Minibinder substitutions against a DUF6969 protein from Acidiphilium

The target is a DUF6969 domain-containing protein from an unclassified Acidiphilium, and the sequence used may be just one domain of it.

Target sequence: MSGWRFFYHAHAVRERLRAEHGHFHIFTPGPAGGMGFTHLIGISVDVQGLPIRLFTTNRWVTDEAWQPAAAIGRRVLRPRLAGASPGDVACWLENLVVLFAPDIVALLYARDARMGSGIGPGDRRFEDRRLRIPSQTRVSLAAALRRLAAA

Starting binder, 66 residues: KFEFDKKKVKKLIRKIVGIEGDEGQILFQSLLINIVRKYVKRGATPEEVENLIDFLFEFFEELKKR

Predicted starting complex, target first:
């Protein structure tokens, strides 16, 4: 069993940016011996379902079991959302995670840098409602594919 | 050469365009990612990959407008 999870949140029509229809949240299993999940990445999509933004969230946003970037970053190479066939949302999200792996790793480390040094489990910064998205970047499927050829 | 792969890719894209809703878009994106990775692994140049990406997006969008 993979243990990864995802869900989708569509914006209300009024709240939608002209480009963004909604976003997926992707979770990897929490710390060993626990039952929670750690937020890995958010993927915003436009009305056609194309990815347009990657983002991380502060702990309070999804009530996740927080793990530092160093603990979860390598997981982007082998996402496990348990997709059964190429047409599954899960398989598609796995493809996106692997494709955007360098961006996701960079965002996770930027997330940790934004939260600051010395942060422990009870730190008030995890509950700071003014800090919702510690790191984010615009992406496109075409640009990411072009970068594969350059590598 | 690119022309041989064009025929196969066009056939696959035509199948996908006939699939309504989000499943078709999901399949297109997954297909696109897999095809580009395959060509890069086989030594496609950045210029060849650029042409392939442009071709796939343009062809898919052309078929959707019908």
């Amino acid at each position: 069993m993979s243990g990864w999870r995802f869900f989708y949140h569509a914006h209300a029509v009024r709240e939608r940016l002209r480009a963004e229809h909604g976003h997926f949240h992707i979770f990897t299993p929490g710390p060993a011996g626990g039952m929670g999940f750690t937020h890995l990445i958010g993927i915003s999509v436009d009305v056609q379902g194309l990815p347009i933004r990657l983002f991380t969230t502060n702990r309070w946003v999804t009530d996740e079991a927080w793990q530092p970037a160093a603990a979860i970053g390598r997981r982007v190479l082998r996402p496990r959302l348990a997709g059964a066939s190429p047409g599954d949302v899960a398989c598609w999200l796995e493809n996106l995670v692997v494709l955007f792996a360098p961006d996701i790793v960079a965002l996770l480390y930027a997330r940790d840098a934004r939260m600051g040094s010395g942060i422990g489990p009870g730190d008030r910064r995890f509950e700071d409602r003014r800090l919702r998205i510690p790191s984010q970047t615009r992406v496109s499927l075409a640009a990411a594919l072009r970068r594969l050829a350059a590598a | 050469k690119f022309e041989f792969d064009k025929k196969k890719v066009k056939k696959l894209i035509r199948k996908i365009v006939g699939i309504e809703g989000d499943e078709g878009q999901i399949l297109f994106q997954s297909l696109l990612i897999n095809i580009v990775r395959k060509y890069v692994k086989r030594g496609a140049t950045p210029e060849e990959v650029e042409n392939l990406i442009d071709f796939l997006f343009e062809f898919f969008e052309e078929l959707k407008k019908r």

The site is largely hydrophobic. It includes a helical stretch of the target carrying V89, W92, N95 and L99, another carrying L141, A142, L145, R146, L148 and A149, and loops around Q48 to L50 and P86 to G87. All structures and binding effects described here come from modelling, and none is an experimental measurement.

The starting binder meets the site with helices 2 and 3. In helix 2, Q29 hydrogen bonds to target W92 and the backbone of target G49, while L32, I33 and V36 cover the target's leucines. In helix 3, E50 and D54 form salt bridges with target R146. Each variant is made from, and compared with, the best design so far, called the template. Substitutions are always in the binder and come in groups, so their individual effects are uncertain.

The first variant combines Q25->Y, L27->K and E50->F. In helix 2, Q25 grazes target Q48 and L50, and L27 rests on target P86 and G87; in helix 3, E50 pairs with target R146. Predicted affinity decreases sharply, and the starting design remains the template. The complex cannot be modelled reliably. Phenylalanine cannot keep the salt bridge, but nothing shows that this causes the drop.

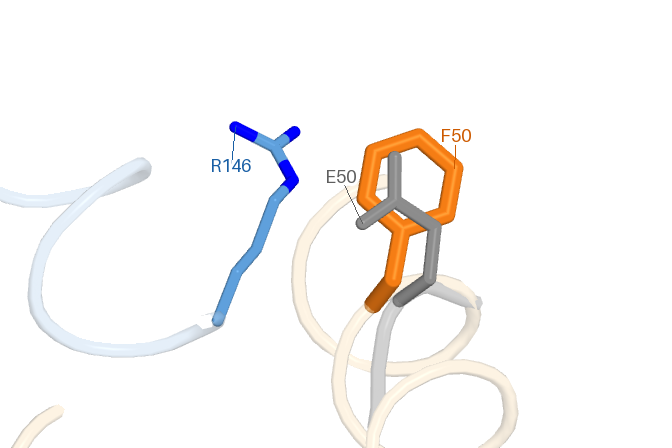
E50->F near target R146, with the variant laid onto the earlier design's pose and, as in all close-ups, the old side chain gray, the new one orange and target residues blue. Here and below, any dashes link polar atoms that lie close in one sampled model; the text goes by what most predictions agree on, which may be fewer bonds.

Next come N34->Q, V40->D and I53->V. N34 brushes target N95, V40 touches target L148, and I53 lies against target L145 and R146. Predicted affinity decreases, so the template stays. The binder's placement is uncertain, but a carboxylate beside a leucine and a shorter side chain at 53 could both weaken hydrophobic packing.

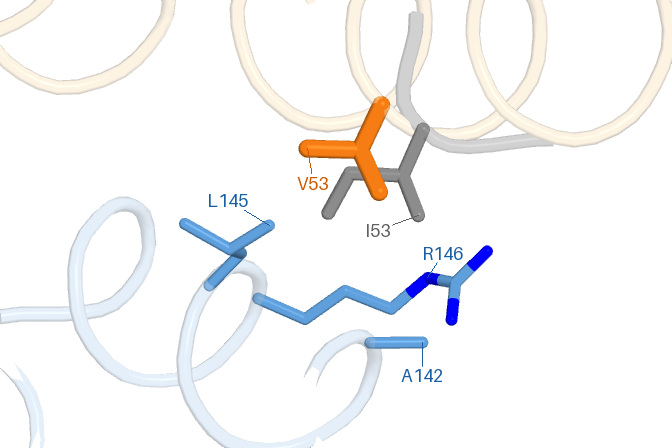
I53->V with target A142, L145 and R146.

Another variant pairs K7->E with I26->L. K7, in helix 1, has no lasting target contact, while I26 sits against target W92. Predicted affinity increases, and the template takes both substitutions. L26 touches target V89 as well as W92, although binder L32 slips off target L141, and F57 loosens from target L141 and A142. Leucine branches farther from the backbone than isoleucine and may fit this patch better, though E7 could also contribute.

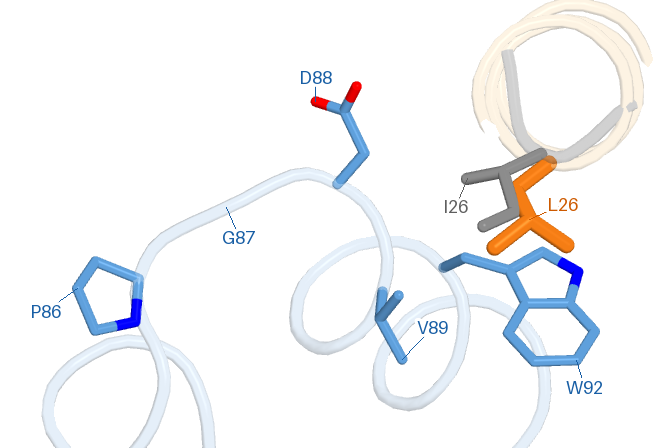
I26->L beside target P86 to V89 and W92.

Q25->N, T45->M and F57->L follow. These residues have only glancing contacts: Q25 with target Q48 and L50, loop residue T45 with target A149, and F57 with target L141. The result is a decrease in predicted affinity, and the template is kept. N25 hydrogen bonds to the target Q48 backbone, L57 meets target A142, and M45 has no lasting contact. Binder V36 and E50 gain contacts, but V40 and P46 leave target A149 and I33 leaves target L145, which may outweigh the gains.

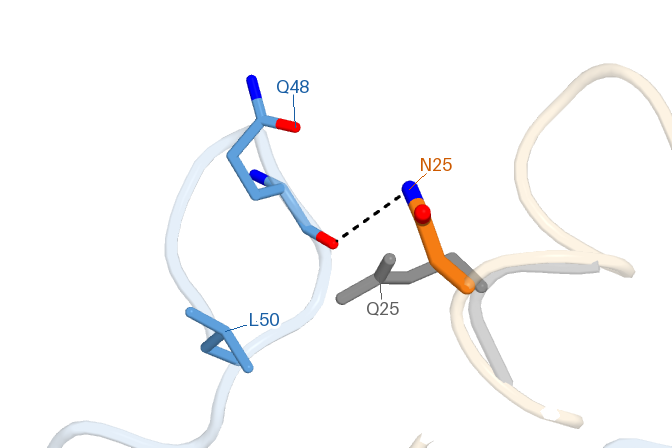
Q25->N with target Q48 and L50.

In the variant with L26->I, N34->F and V40->I, the old residues lie against target V89 and W92, lightly against target N95, and against target L148 and A149, respectively. Predicted affinity decreases, and none is adopted. I26 and I40 keep those partners, I26 adds target G87, and F34 finds no steady partner. Elsewhere, binder L32 and F57 regain target L141 and K64 hydrogen bonds to target Q48, while I33 loses target L145. The contacts do not clearly explain the decline, though it fits a preference for leucine at 26.

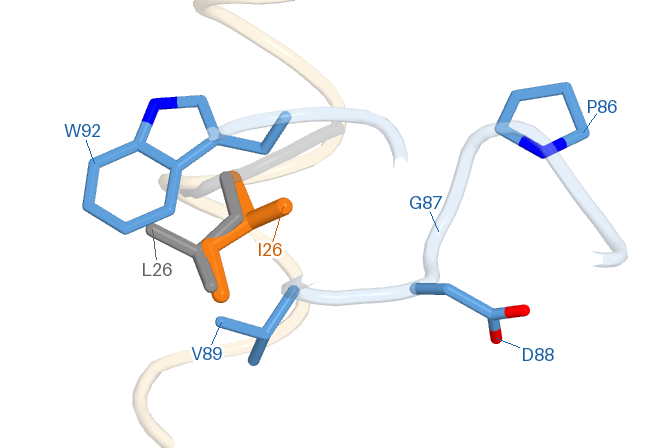
L26->I beside target P86 to V89 and W92.

The next substitutions are D22->V, S30->T and A44->G. S30 hydrogen bonds to target N95, while D22 and loop residue A44 have no sustained contact. Predicted affinity increases, and this becomes the template. T30 gives up the hydrogen bond and lightly touches target P86, C91, W92 and N95; V22 and G44 stay off the target. Binder E23 now meets target G87, and L32 and F57 return to target L141, so a small change in how the binder sits may be responsible.

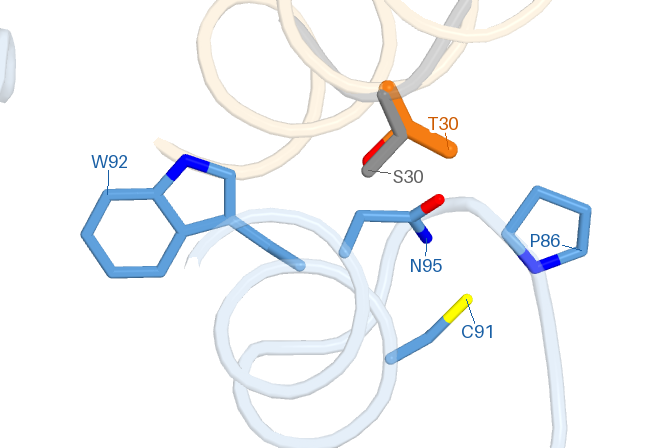
S30->T among target P86, C91, W92 and N95.

L26->E, P46->L and F57->K replace residues that contact, in turn, target V89 and W92, target A149, and target L141. There is a large decrease in predicted affinity, and the template holds. No dependable binding mode emerges. Charges at 26 and 57 would face nonpolar surfaces, where shedding water is probably costly, and losing the proline may alter the start of helix 3.

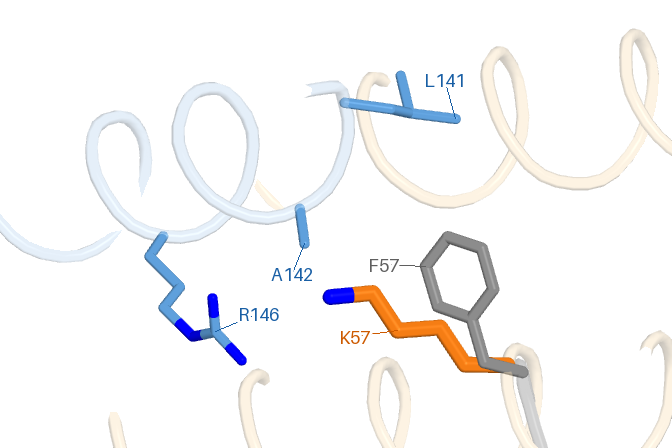
F57->K near target L141, A142 and R146, with the variant laid onto the earlier design's pose.

Another group is L26->T, Q29->S and F57->H. L26 covers target V89 and W92, and F57 covers target L141. Q29 fits against target L50, W92 and L141 while hydrogen bonding to W92 and the G49 backbone. Predicted affinity decreases steeply, leaving the template unchanged. The modelled placement is unreliable. Serine is probably too short to span glutamine's partners, and the other substitutions make hydrophobic contacts more polar.

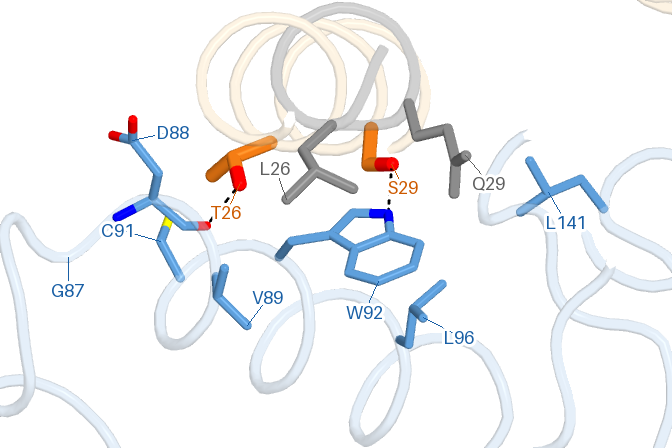
Q29->S and L26->T with nearby target residues, including V89, W92, L96 and L141.

L27->H, L32->F and V40->Y all lie in helix 2. L27 touches target P86 and G87, L32 target L141 and L145, and V40 target L148 and A149. Predicted affinity decreases greatly, and the variant is set aside. With no trustworthy model of the complex, one guess is that rings at 32 and 40 crowd spaces suited to aliphatic side chains.

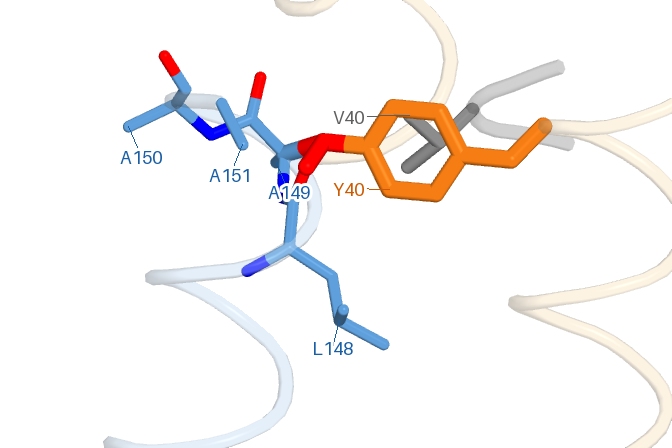
V40->Y beside target L148 to A151.

Q25->Y, L26->I and T30->N come next. Q25 skims target Q48 and L50, L26 lies on target V89 and W92, and T30 sits loosely among target P86, C91, W92 and N95. Predicted affinity decreases, so the template stands. Y25 leans on target Q48, and N30 touches target W92 and hydrogen bonds to target N95 and the D88 backbone. However, I26 loses target V89, binder L27 leaves target P86 and G87, and E23 also leaves G87. The added hydrogen bonds apparently do not make up for the lost packing.

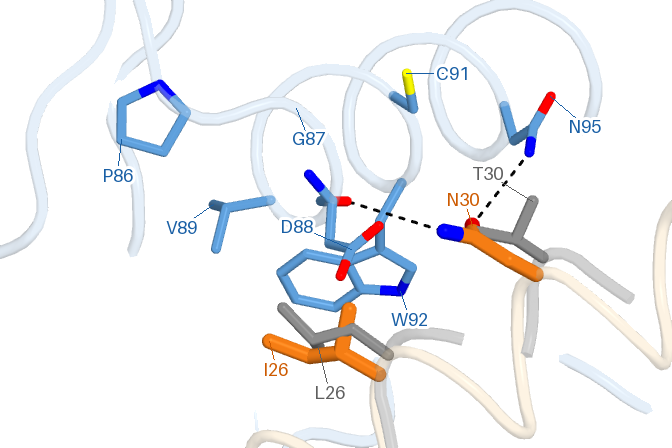
T30->N and L26->I with target P86 to V89, C91, W92 and N95.

A further variant carries Q25->M, L26->E and V36->M. Q25 is at the fringe of target Q48 and L50, L26 contacts target V89 and W92, and V36 contacts target L145. A large decrease in predicted affinity leaves the template in place. The binder again has no reliable position. Both variants containing E26 fare this way, suggesting that the patch disfavors a carboxylate, although neither tests it alone.

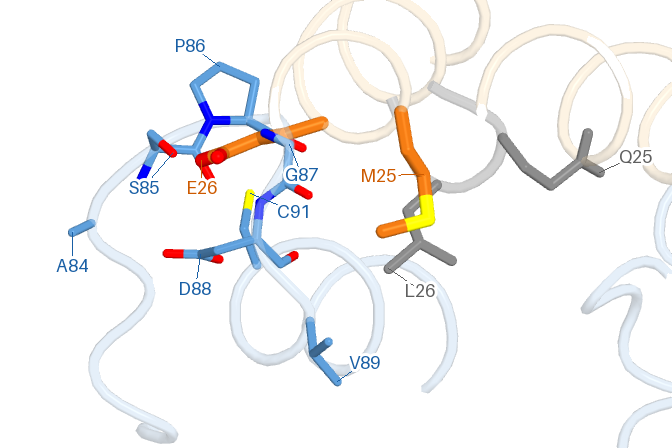
Q25->M and L26->E near target A84 to V89 and C91, with the variant laid onto the earlier design's pose.

L12->I, L27->K and L56->M touch all three helices. L27 rests on target P86 and G87, while L12 and L56 have no regular target contact. Predicted affinity increases, and all three enter the template. K27 retains only target G87, and I12 and M56 remain off the interface. Binder Q25 settles against target Q48 and R37 hydrogen bonds to target N95, while E23 and F57 lose their hold on target G87 and L141. The gain may come indirectly from changed packing within the binder.

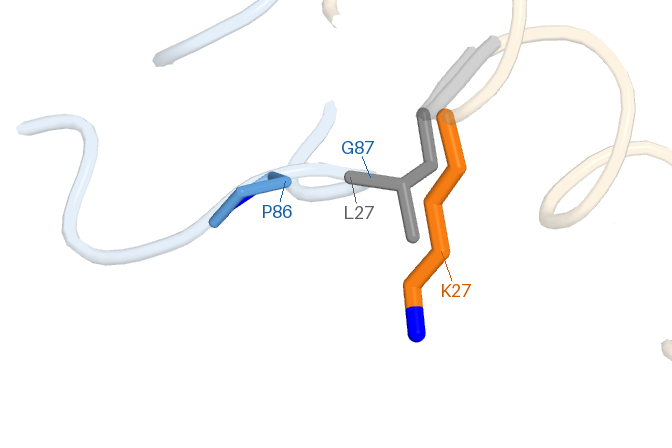
L27->K with target P86 and G87.

The next variant has K27->L, V40->I and E50->F. K27 touches target G87, V40 touches target L148 and A149, and E50 forms its salt bridge with target R146. Predicted affinity increases, making this the template. L27 recovers target P86, I40 keeps valine's partners, and F50 lies against target R146 and A149. Binder P46 adds target A150, and F57 regains target L141. An aromatic ring can pack along an arginine side chain, which may compensate for the salt bridge while D54 still supplies a countercharge. K27 and F50 have now each appeared in an improved design, so neither is ruled out by the first variant.

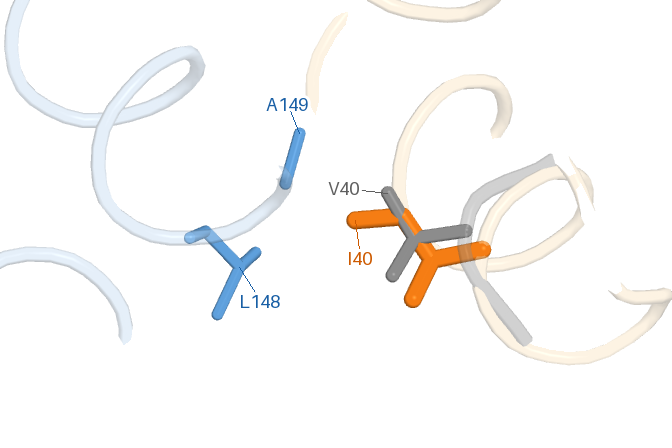
V40->I with target L148 and A149.

Q25->Y, L31->Y and N34->R are then combined. Q25 now lies against target Q48 and hydrogen bonds to its backbone, L31 has no lasting contact, and N34 brushes target N95. Predicted affinity is essentially unchanged, and the template is retained. Y25 keeps the contact with target Q48 without the hydrogen bond, Y31 reaches target P86, and R34 grazes P86. Small gains and losses at the rim may cancel.

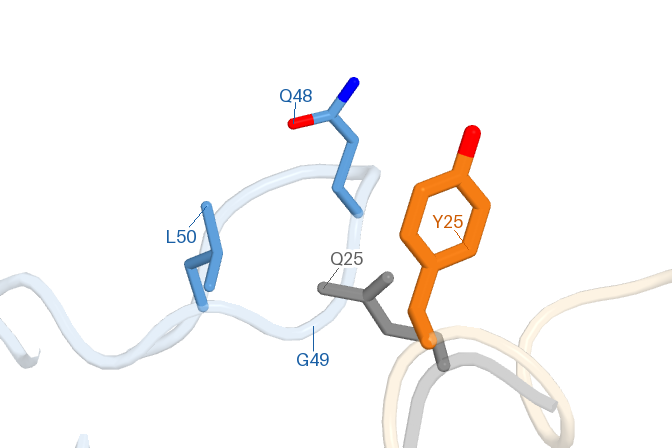
Q25->Y with target Q48, G49 and L50.

Q25->Y and N34->R are also tried with E20->P. Q25 and N34 start from the same contacts with target Q48 and N95, and loop residue E20 has no steady partner. Predicted affinity stays about level, as the template is kept again. Y25 rests on target Q48, R34 skims target P86, C91 and N95, and P20 stays clear. Binder R37 gains target L148. These peripheral changes seem to matter little overall.

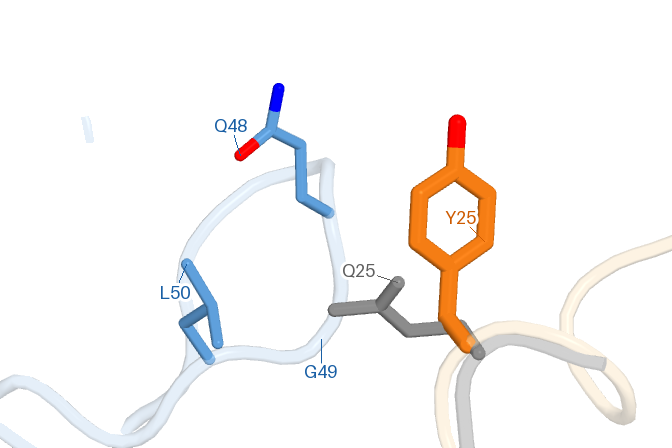
Q25->Y, from the variant containing P20, beside target Q48, G49 and L50.

Another variant joins E3->K and K6->E to Q25->Y. E3, in a loop, and K6, in helix 1, have no sustained target contact, while Q25 hydrogen bonds to target Q48. Predicted affinity decreases sharply, and the template stays. K3 and E6 remain off the target, and Y25 only grazes target Q48. The contacts do not explain so large a drop. Since Y25 is tolerated in the preceding two variants, the charge reversals may act through the binder's own structure.

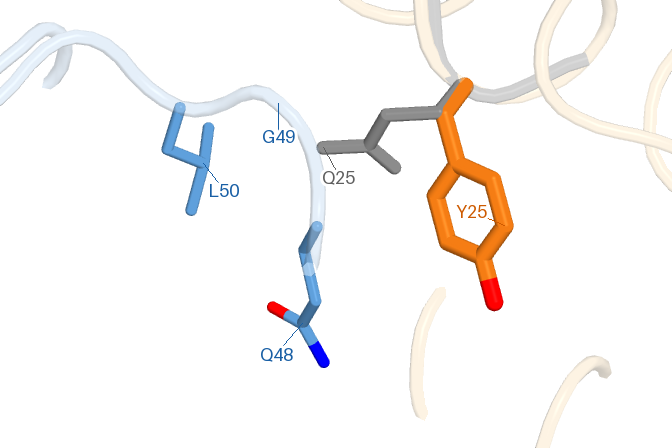
Q25->Y, from the variant containing K3 and E6, beside target Q48, G49 and L50.

The best design overall is the template produced by K27->L, V40->I and E50->F. It differs from the start by K7->E, L12->I, D22->V, I26->L, S30->T, V40->I, A44->G, E50->F and L56->M. Its predicted affinity shows a large increase over the start, and its interface is modelled with confidence.

Final binder: KFEFDKEKVKKIIRKIVGIEGVEGQLLFQTLLINIVRKYIKRGGTPEEVFNLIDFMFEFFEELKKR

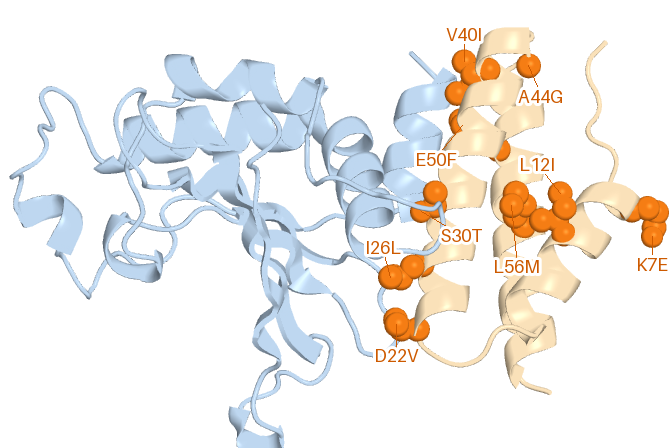
The whole final complex, with the target pale blue, the binder pale orange and side chains that differ from the start as orange spheres.

For this target, the predictions favor a mostly nonpolar face on binder helices 2 and 3, with a few well-placed polar groups. In helix 2, they favor leucine at 26 against target V89 and W92, and aliphatic side chains at 32, 33, 36 and 40 along target L99, L141, L145, L148 and A149. Glutamine at 29 bridges target W92 and the G49 backbone. At the edge, Q25 and T30 hydrogen bond to the backbones of target Q48 and P86, and L27 covers target P86 and G87, although tyrosine at 25 and lysine at 27 can be tolerated. In helix 3, P46, V49, F50, I53 and F57 cover the target from L141 to A150, with D54 pairing with target R146.

The predictions disfavor groups of substitutions that put charged or polar residues at 26, 40 or 57, shorten 29 or 53, add aromatic bulk at 32 and 40, or reverse the charges at 3 and 6. No substitution is tested alone, so these are tendencies, but added hydrogen bonds do not appear to repay lost hydrophobic packing.